The target is a ModE family transcriptional regulator from Bacteroidota.

Target sequence: MKNQMRDILTNGQFRVNGSLWLEGNGTRFFGPGPVELLQRIEETGSINQAAKKMGMSYKKAWEIVNRLNEIVGSPLVVTATGGEKGGGSSISDDAKQLIEWYLSLRERFRKFMEEESLKLTV

Starting nanobody, numbered sequentially along the chain: QVQLQESGGGLVQPGGSLRLSCAASGFYLFFSRMSWVRQAPGEGREWVSSIEALGGTAYYADSVKGRFTIARDNVKNTLYLLMDSLKSDDTAVYYCARSGLMSRRPDSWGQGTQVTVSS

Predicted complex (target, then binder):
């Protein structure tokens, strides 16, 4: 009986999985999506290009950035407005610091899920 | 828009206690370094205490260590300075100040609240 149950669990390859985000006022505002958006803005220099790579509209990307700026109280995306072709976008030092902090938190969460998954195989 | 409003100052006798409050709007305190700074009549501004962003630790000037406690309430979005064992030298206008996540230079200030310690 006990050996049969153990074999089922072992052969089932069960694991704990999950997602991690921050909420403010009951609304999700920071997590995997916003982090990827900020990283792609830094990579491409363009909110529009970052949005396209993620399959979201420019309007949606702008709404995400705007909400993050409100929560933090300072700009997370900096846009250089020049003449016709002088503009471009990058992320602020505050944004880089927030990303680093979130990724550290996510790594601790991943380790927890790994530890719990090992309990399912014994 | 970032706004800071101090309150809780007043007249108190030596050895007394006060709790100062700084109500914040336009941002969440958790994401900022917050400080208390004071200015006595005819003096420059003197740093009193800071608390780091992102759940970080608190720091205190030697002149207030052990007597003052900085704290924040993230639900009320309010910074506190709990002042015990007050001395006449603590008489000053107390200001609340905000810095960015990792910046040490304040970018926003309140209007201040007067604390007077007099026998």
């Amino acid at each position: 009986m006990k050996n049969q149950m153990r074999d089922i669990l072992t052969n089932g390859q069960f694991r704990v999985n999950g997602s991690l985000w921050l909420e403010g006022n009951g609304t999700r505002f920071f997590g995997p999506g916003p982090v990827e958006l900020l990283q792609r803005i830094e990579e491409t220099g363009s909110i529009n290009q970052a949005a396209k790579k993620m399959g979201m509209s420019y309007k949606k990307a702008w709404e995400i950035v705007n909400r993050l700026n409100e929560i933090v109280g300072s700009p997370l995306v900096v846009t250089a407005t020049g003449g016709e072709k002088g503009g471009g976008s990058s992320i602020s030092d505050d944004a880089k610091q927030l990303i680093e902090w979130y990724l550290s938190l996510r790594e601790r969460f991943r380790k927890f899920m790994e530890e719990e998954s090992l309990k399912l195989t014994v | 828009q970032v706004q800071l409003q101090e309150s809780g100052g007043g007249l108190v006798q030596p050895g007394g206690s006060l709790r100062l409050s700084c109500a914040a709007s336009g941002f969440y305190l958790f994401f900022s370094r917050m400080s208390w700074v004071r200015q006595a009549p005819g003096e420059g501004r003197e740093w009193v205490s800071s608390i780091e962003a992102l759940g970080g630790t608190a720091y205190y000037a030697d002149s207030v260590k052990g007597r003052f406690t900085i704290a924040r309430d993230n639900v009320k979005n309010t910074l506190y300075l709990l002042m015990d064992s007050l001395k006449s030298d603590d008489t000053a206008v107390y200001y609340c100040a905000r810095s960015g996540l990792m910046s040490r230079r304040p970018d926003s200030w309140g209007q201040g609240t007067q604390v007077t310690v007099s026998s």

Every effect reported here rests on a computer's assessment of a predicted interface, so neither structures nor outcomes are measured.

## Round 1: L54W

Problem: What happens when the binder's Leu54, in the CDR2 loop, becomes tryptophan?

Solution: The calculation strongly disfavors L54W. Leu54 rests against the target's Trp101, whereas the variant cannot be placed with confidence. The double ring may be too bulky here. The starting design remains the reference.

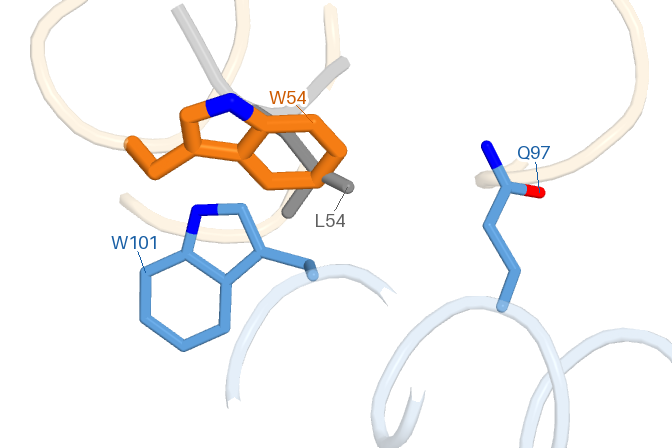
L54W beside target Gln97 and Trp101, with the old side chain gray, the new one orange and target residues blue. Here and below, any dashes link polar atoms that lie close in one sampled model; the description keeps to bonds found in a majority of the models.

## Round 2: F27L and G55E

Problem: How does the binder fare with F27L in CDR1 and G55E in CDR2?

Solution: The pair is favored and becomes the reference. Gly55 had no steady contact, but Glu55 packs against and hydrogen-bonds to target Trp101, and forms a salt bridge with target Arg108. Leu27 gives up Phe27's faint contact with target residues Glu70 to Gly73, and binder Tyr28 loses its backbone hydrogen bond to target Ile71. Glu55 looks the likelier contributor, though neither mutation is tested alone.

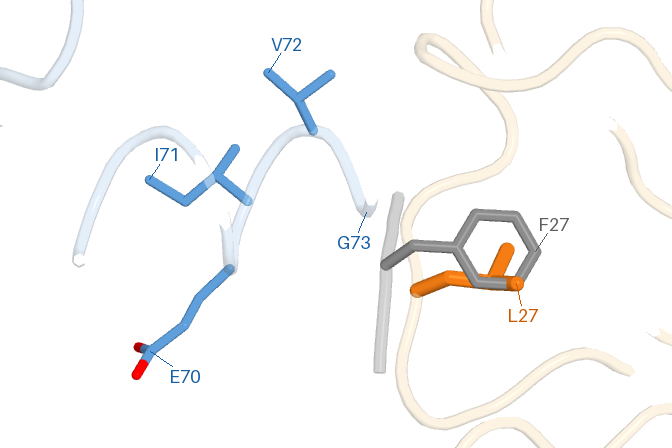
F27L with target Glu70, Ile71, Val72 and Gly73.

## Round 3: L54Y

Problem: What does tyrosine do in place of binder Leu54?

Solution: L54Y is strongly disfavored and is dropped. Leucine's contact with target Trp101 gives way to an uncertain binding arrangement. Aromatic rings often stack well, but this spot may suit a branched side chain better.

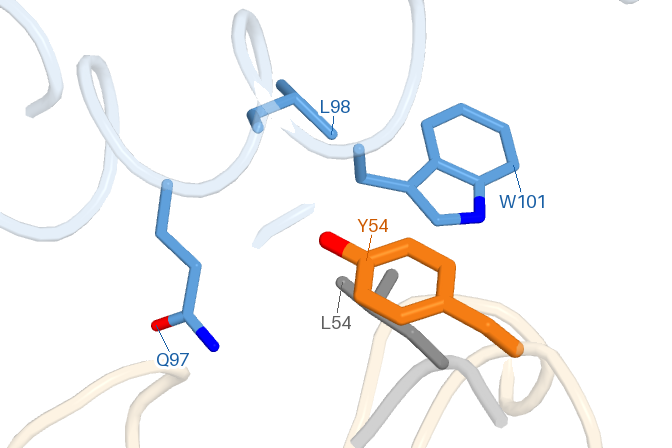
L54Y near target Gln97, Leu98 and Trp101.

## Round 4: F30K

Problem: How does lysine compare with Phe30 in the binder's CDR1?

Solution: The calculation heavily disfavors F30K, so phenylalanine stays. Its ring lies against target Trp101, and the variant yields no reliable complex. A flexible, charged side chain is probably a poor substitute for that flat, nonpolar surface.

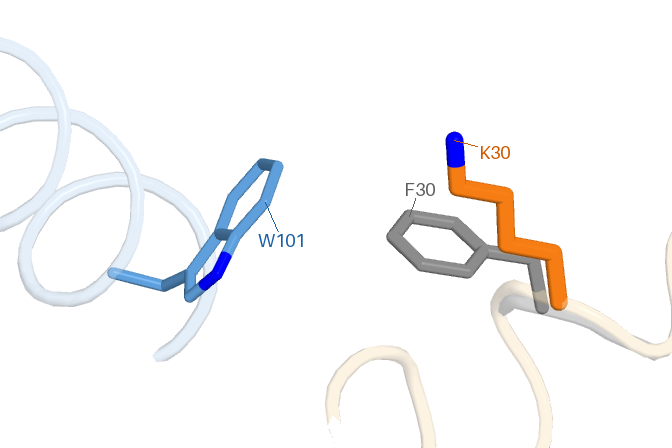
F30K, overlaid on the reference pose, with target Trp101.

## Round 5: L101N

Problem: What follows from changing the binder's Leu101, in CDR3, to asparagine?

Solution: L101N is disfavored, and the reference stands. Leu101 touches target Asp94, Gln97 and Leu98, with a backbone hydrogen bond to Asp94. The variant's placement is uncertain, but a polar amide plausibly packs less well than leucine.

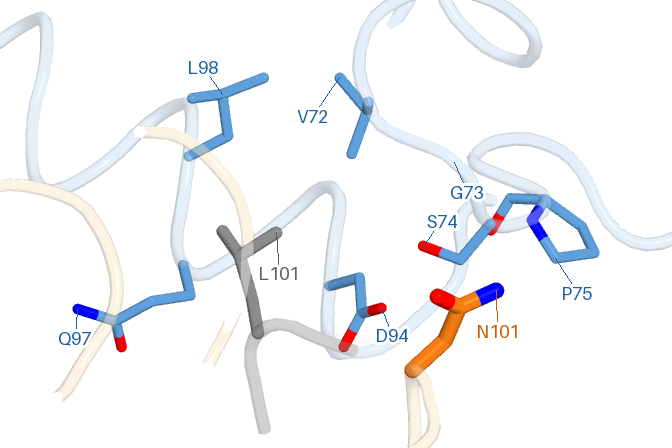
L101N, overlaid on the reference pose, with target residues including Asp94, Gln97 and Leu98.

## Round 6: G100R

Problem: What if the neighboring Gly100 in CDR3 becomes arginine?

Solution: The calculation favors G100R, which joins the reference. Glycine only grazed target Asp94, while arginine forms a salt bridge with it and leans on target Ser74. These gains seem to outweigh the loss of binder Leu101's backbone hydrogen bond to Asp94.

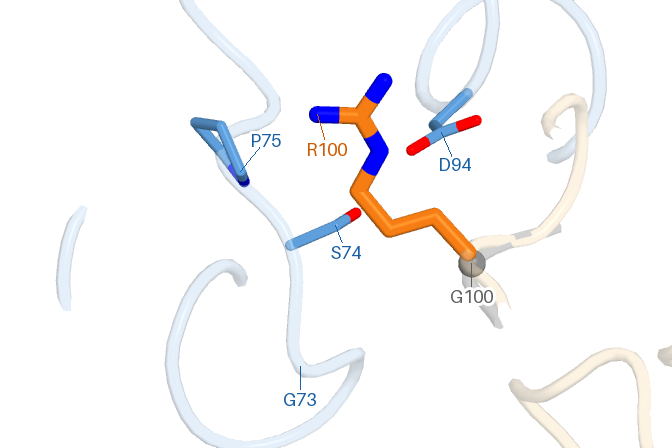
G100R with target Gly73, Ser74, Pro75 and Asp94.

## Round 7: M102D

Problem: How does aspartate fare in place of Met102 in the binder's CDR3?

Solution: M102D is disfavored and set aside. Methionine lies across target Asp93, Asp94 and Gln97. Aspartate keeps the backbone hydrogen bond to Asp94 but packs only against Asp93, bringing two negative charges together. Repulsion and reduced packing probably both contribute.

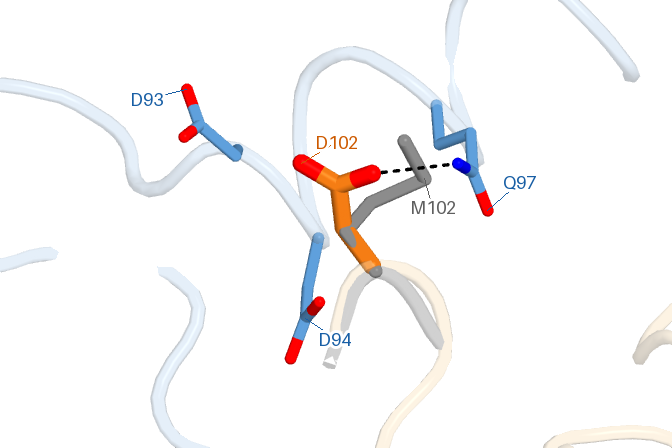
M102D beside target Asp93, Asp94 and Gln97.

## Round 8: L54H and L101N

Problem: What is the effect of combining L54H in CDR2 with L101N in CDR3?

Solution: Together they are strongly disfavored, so both leucines stay. In the reference, Leu54 meets target Trp101 and Leu101 meets target Asp94 and Gln97. With more polar residues at both sites, no dependable pose emerges. Histidine's share of the loss cannot be separated out.

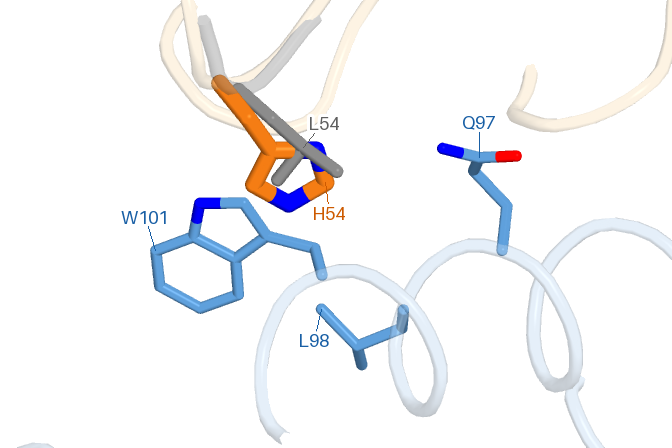
L54H, overlaid on the reference pose, with target Gln97, Leu98 and Trp101.

## Round 9: R98S

Problem: What happens when the binder's Arg98, in CDR3, is shortened to serine?

Solution: R98S is disfavored by a wide margin and is not kept. Arginine hydrogen-bonds to the target backbone at Val72 and Gly73, while serine, presumably too short, makes no lasting contact. Binder Leu101 also loses target Gln97. A new hydrogen bond from binder Tyr28 to target Asn25 does not compensate.

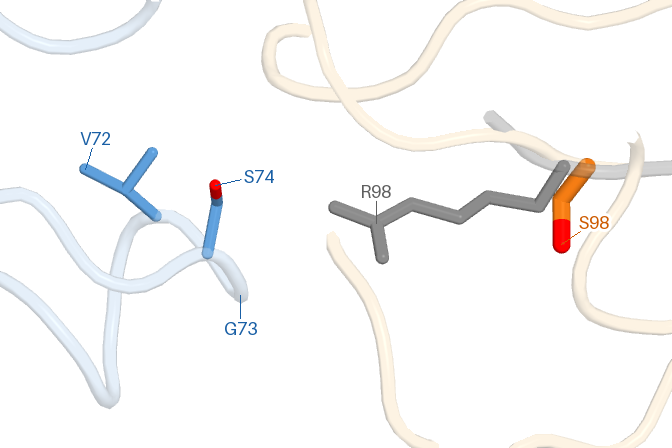
R98S near target Val72, Gly73 and Ser74.

## Round 10: E55S and R100G

Problem: How does the binder respond to E55S in CDR2 along with R100G in CDR3?

Solution: The calculation strongly disfavors the pair, leaving the reference unchanged. Ser55 lacks glutamate's packing against target Trp101, and Gly100 gives up the salt bridge to target Asp94 and the contact with Ser74. Binder Leu101 again loses target Gln97. This agrees with round 6, although both mutations may contribute.

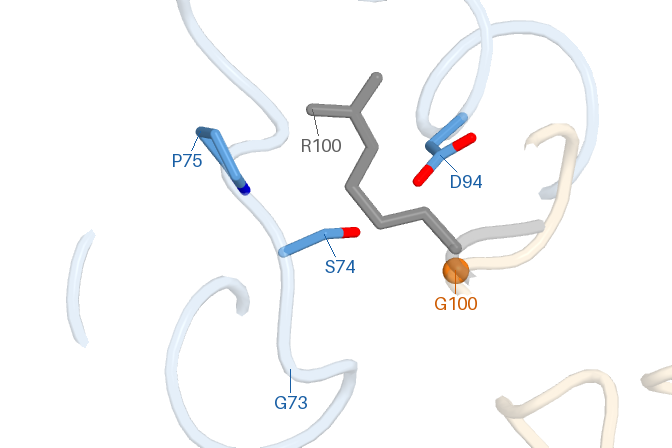
R100G with target Gly73, Ser74, Pro75 and Asp94.

## Round 11: L101N

Problem: What does L101N do alone, now that the binder carries Arg100?

Solution: This time it is strongly disfavored, and Leu101 stays. Asn101 still touches target Asp94 but not Gln97. Binder Met102 loses target Asp93 and Gln97, and binder Arg98 loses its hydrogen bond to target Val72, although binder Leu54 picks up target Gln97 and Leu98. Leu101 may help seat the whole CDR3 loop.

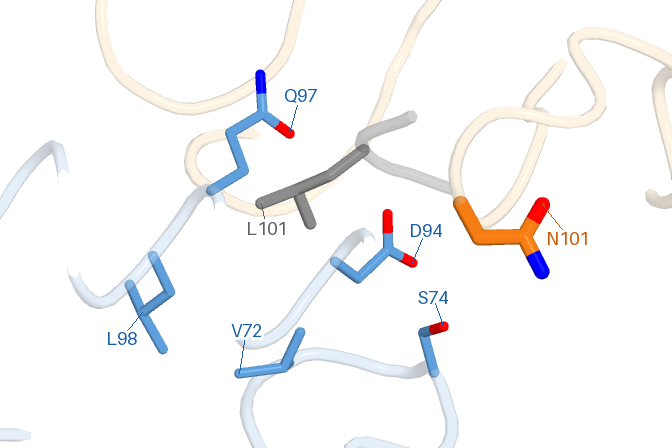
L101N among target Val72, Ser74, Asp94, Gln97 and Leu98.

## Round 12: F31W

Problem: What comes of enlarging the binder's Phe31, in CDR1, to tryptophan?

Solution: F31W is heavily disfavored and is discarded. Phe31 sits among the target's nonpolar Phe29, Ile71, Val72 and Leu98, and tryptophan also reaches Leu22 and Trp101. Binder Arg100 gains target Pro75, but binder Arg98 loses its hydrogen bond to target Val72. The contacts do not readily explain so large a drop; the bigger ring may strain the fit.

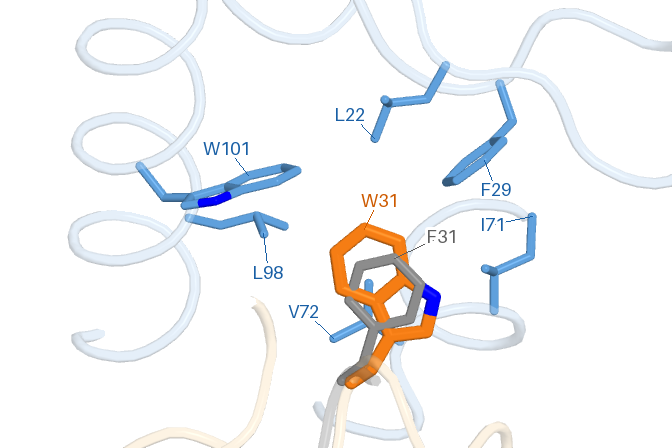
F31W with target Leu22, Phe29, Ile71, Val72, Leu98 and Trp101.

## Round 13: L54F and L101D

Problem: How do L54F in CDR2 and L101D in CDR3 fare together?

Solution: The calculation strongly disfavors them, and neither is kept. Leu54 packed against target Trp101, and Leu101 against target Asp94 and Gln97, but the variant has no trustworthy placement. The new ring, a negative charge near Asp94, or both could be responsible.

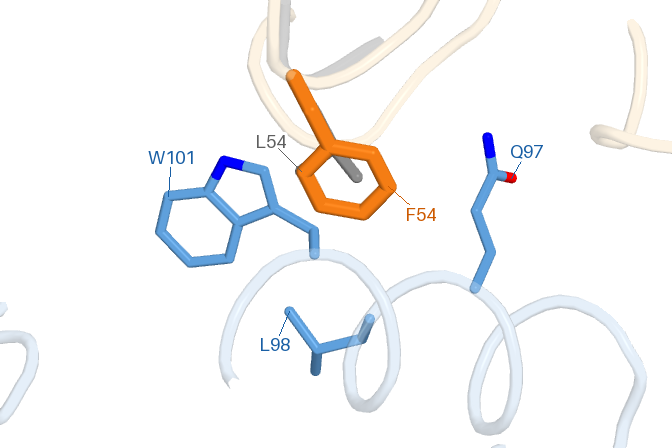
L54F beside target Gln97, Leu98 and Trp101.

## Round 14: L27W

Problem: What comes of enlarging the binder's Leu27, in CDR1, to tryptophan?

Solution: L27W is favored and enters the reference. Leucine had no consistent contact, whereas the larger ring lies against target Val72 and Gly73. Binder Tyr28 regains its backbone hydrogen bond with target Ile71, and binder Arg100 adds a salt bridge to target Asp93 and packing against Asp94. Binder Arg98 loses its bond to target Val72, so that bond appears dispensable.

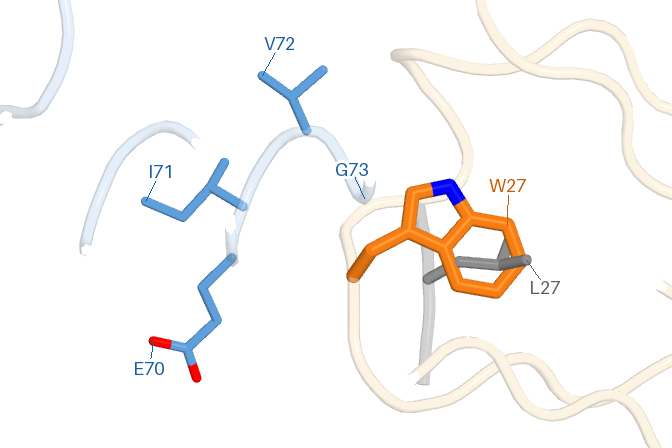
L27W with target Glu70, Ile71, Val72 and Gly73.

## Round 15: L54Y

Problem: What does L54Y do in a binder that now has Trp27 and Arg100?

Solution: Again the calculation strongly disfavors it, and Leu54 stays. Tyrosine keeps the contact with target Trp101, adds Gln97 and Leu98, and hydrogen-bonds to the Leu98 backbone. Binder Leu101 also gains target Asp93. However, binder Arg100 loses its Asp93 salt bridge and its packing against target Asp94, and binder Met102 loses its backbone bond to Asp94. Accommodating the ring may shift CDR3.

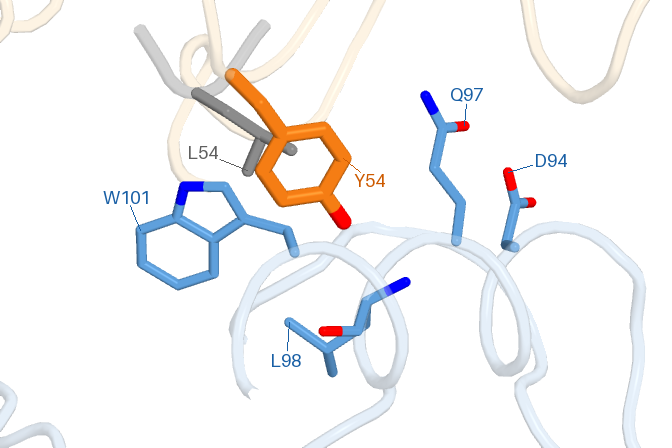
L54Y near target Asp94, Gln97, Leu98 and Trp101.

## What the predictions favor

The best design comes from round 14. It carries F27W, G55E and G100R relative to the start, is strongly favored over it, and has a confidently predicted interface.

Final sequence: QVQLQESGGGLVQPGGSLRLSCAASGWYLFFSRMSWVRQAPGEGREWVSSIEALEGTAYYADSVKGRFTIARDNVKNTLYLLMDSLKSDDTAVYYCARSRLMSRRPDSWGQGTQVTVSS

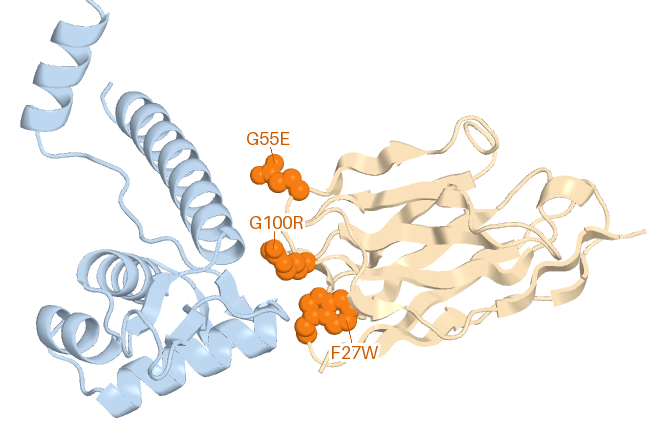
The final complex, with the target pale blue, the binder pale orange and side chains that differ from the start as orange spheres.

The predictions favor a nonpolar core on the binder: Phe31 in the patch formed by target Phe29, Ile71, Val72 and Leu98, with Phe30 and Leu54 against target Trp101. Alongside, the aromatic Trp27 and Tyr28 cover the target's Ile71 to Gly73 stretch, while Leu101 and Met102 lay nonpolar side chains along the target helix around Asp94 and Gln97.

Around that core, they favor long, charged side chains with matching partners. Binder Arg100 pairs with target Asp93 and Asp94, and binder Arg98 reaches the target backbone at Gly73. Binder Glu55 meets target Trp101 and Arg108, though its benefit is never isolated.

They disfavor rings at binder position 54, tryptophan at 31, lysine at 30, serine at 98, asparagine at 101, and negative charge beside the target's aspartates. Added bulk is favored where the old residue made little contact, while every tested replacement of an already well-packed residue is disfavored, even when it touches more of the target.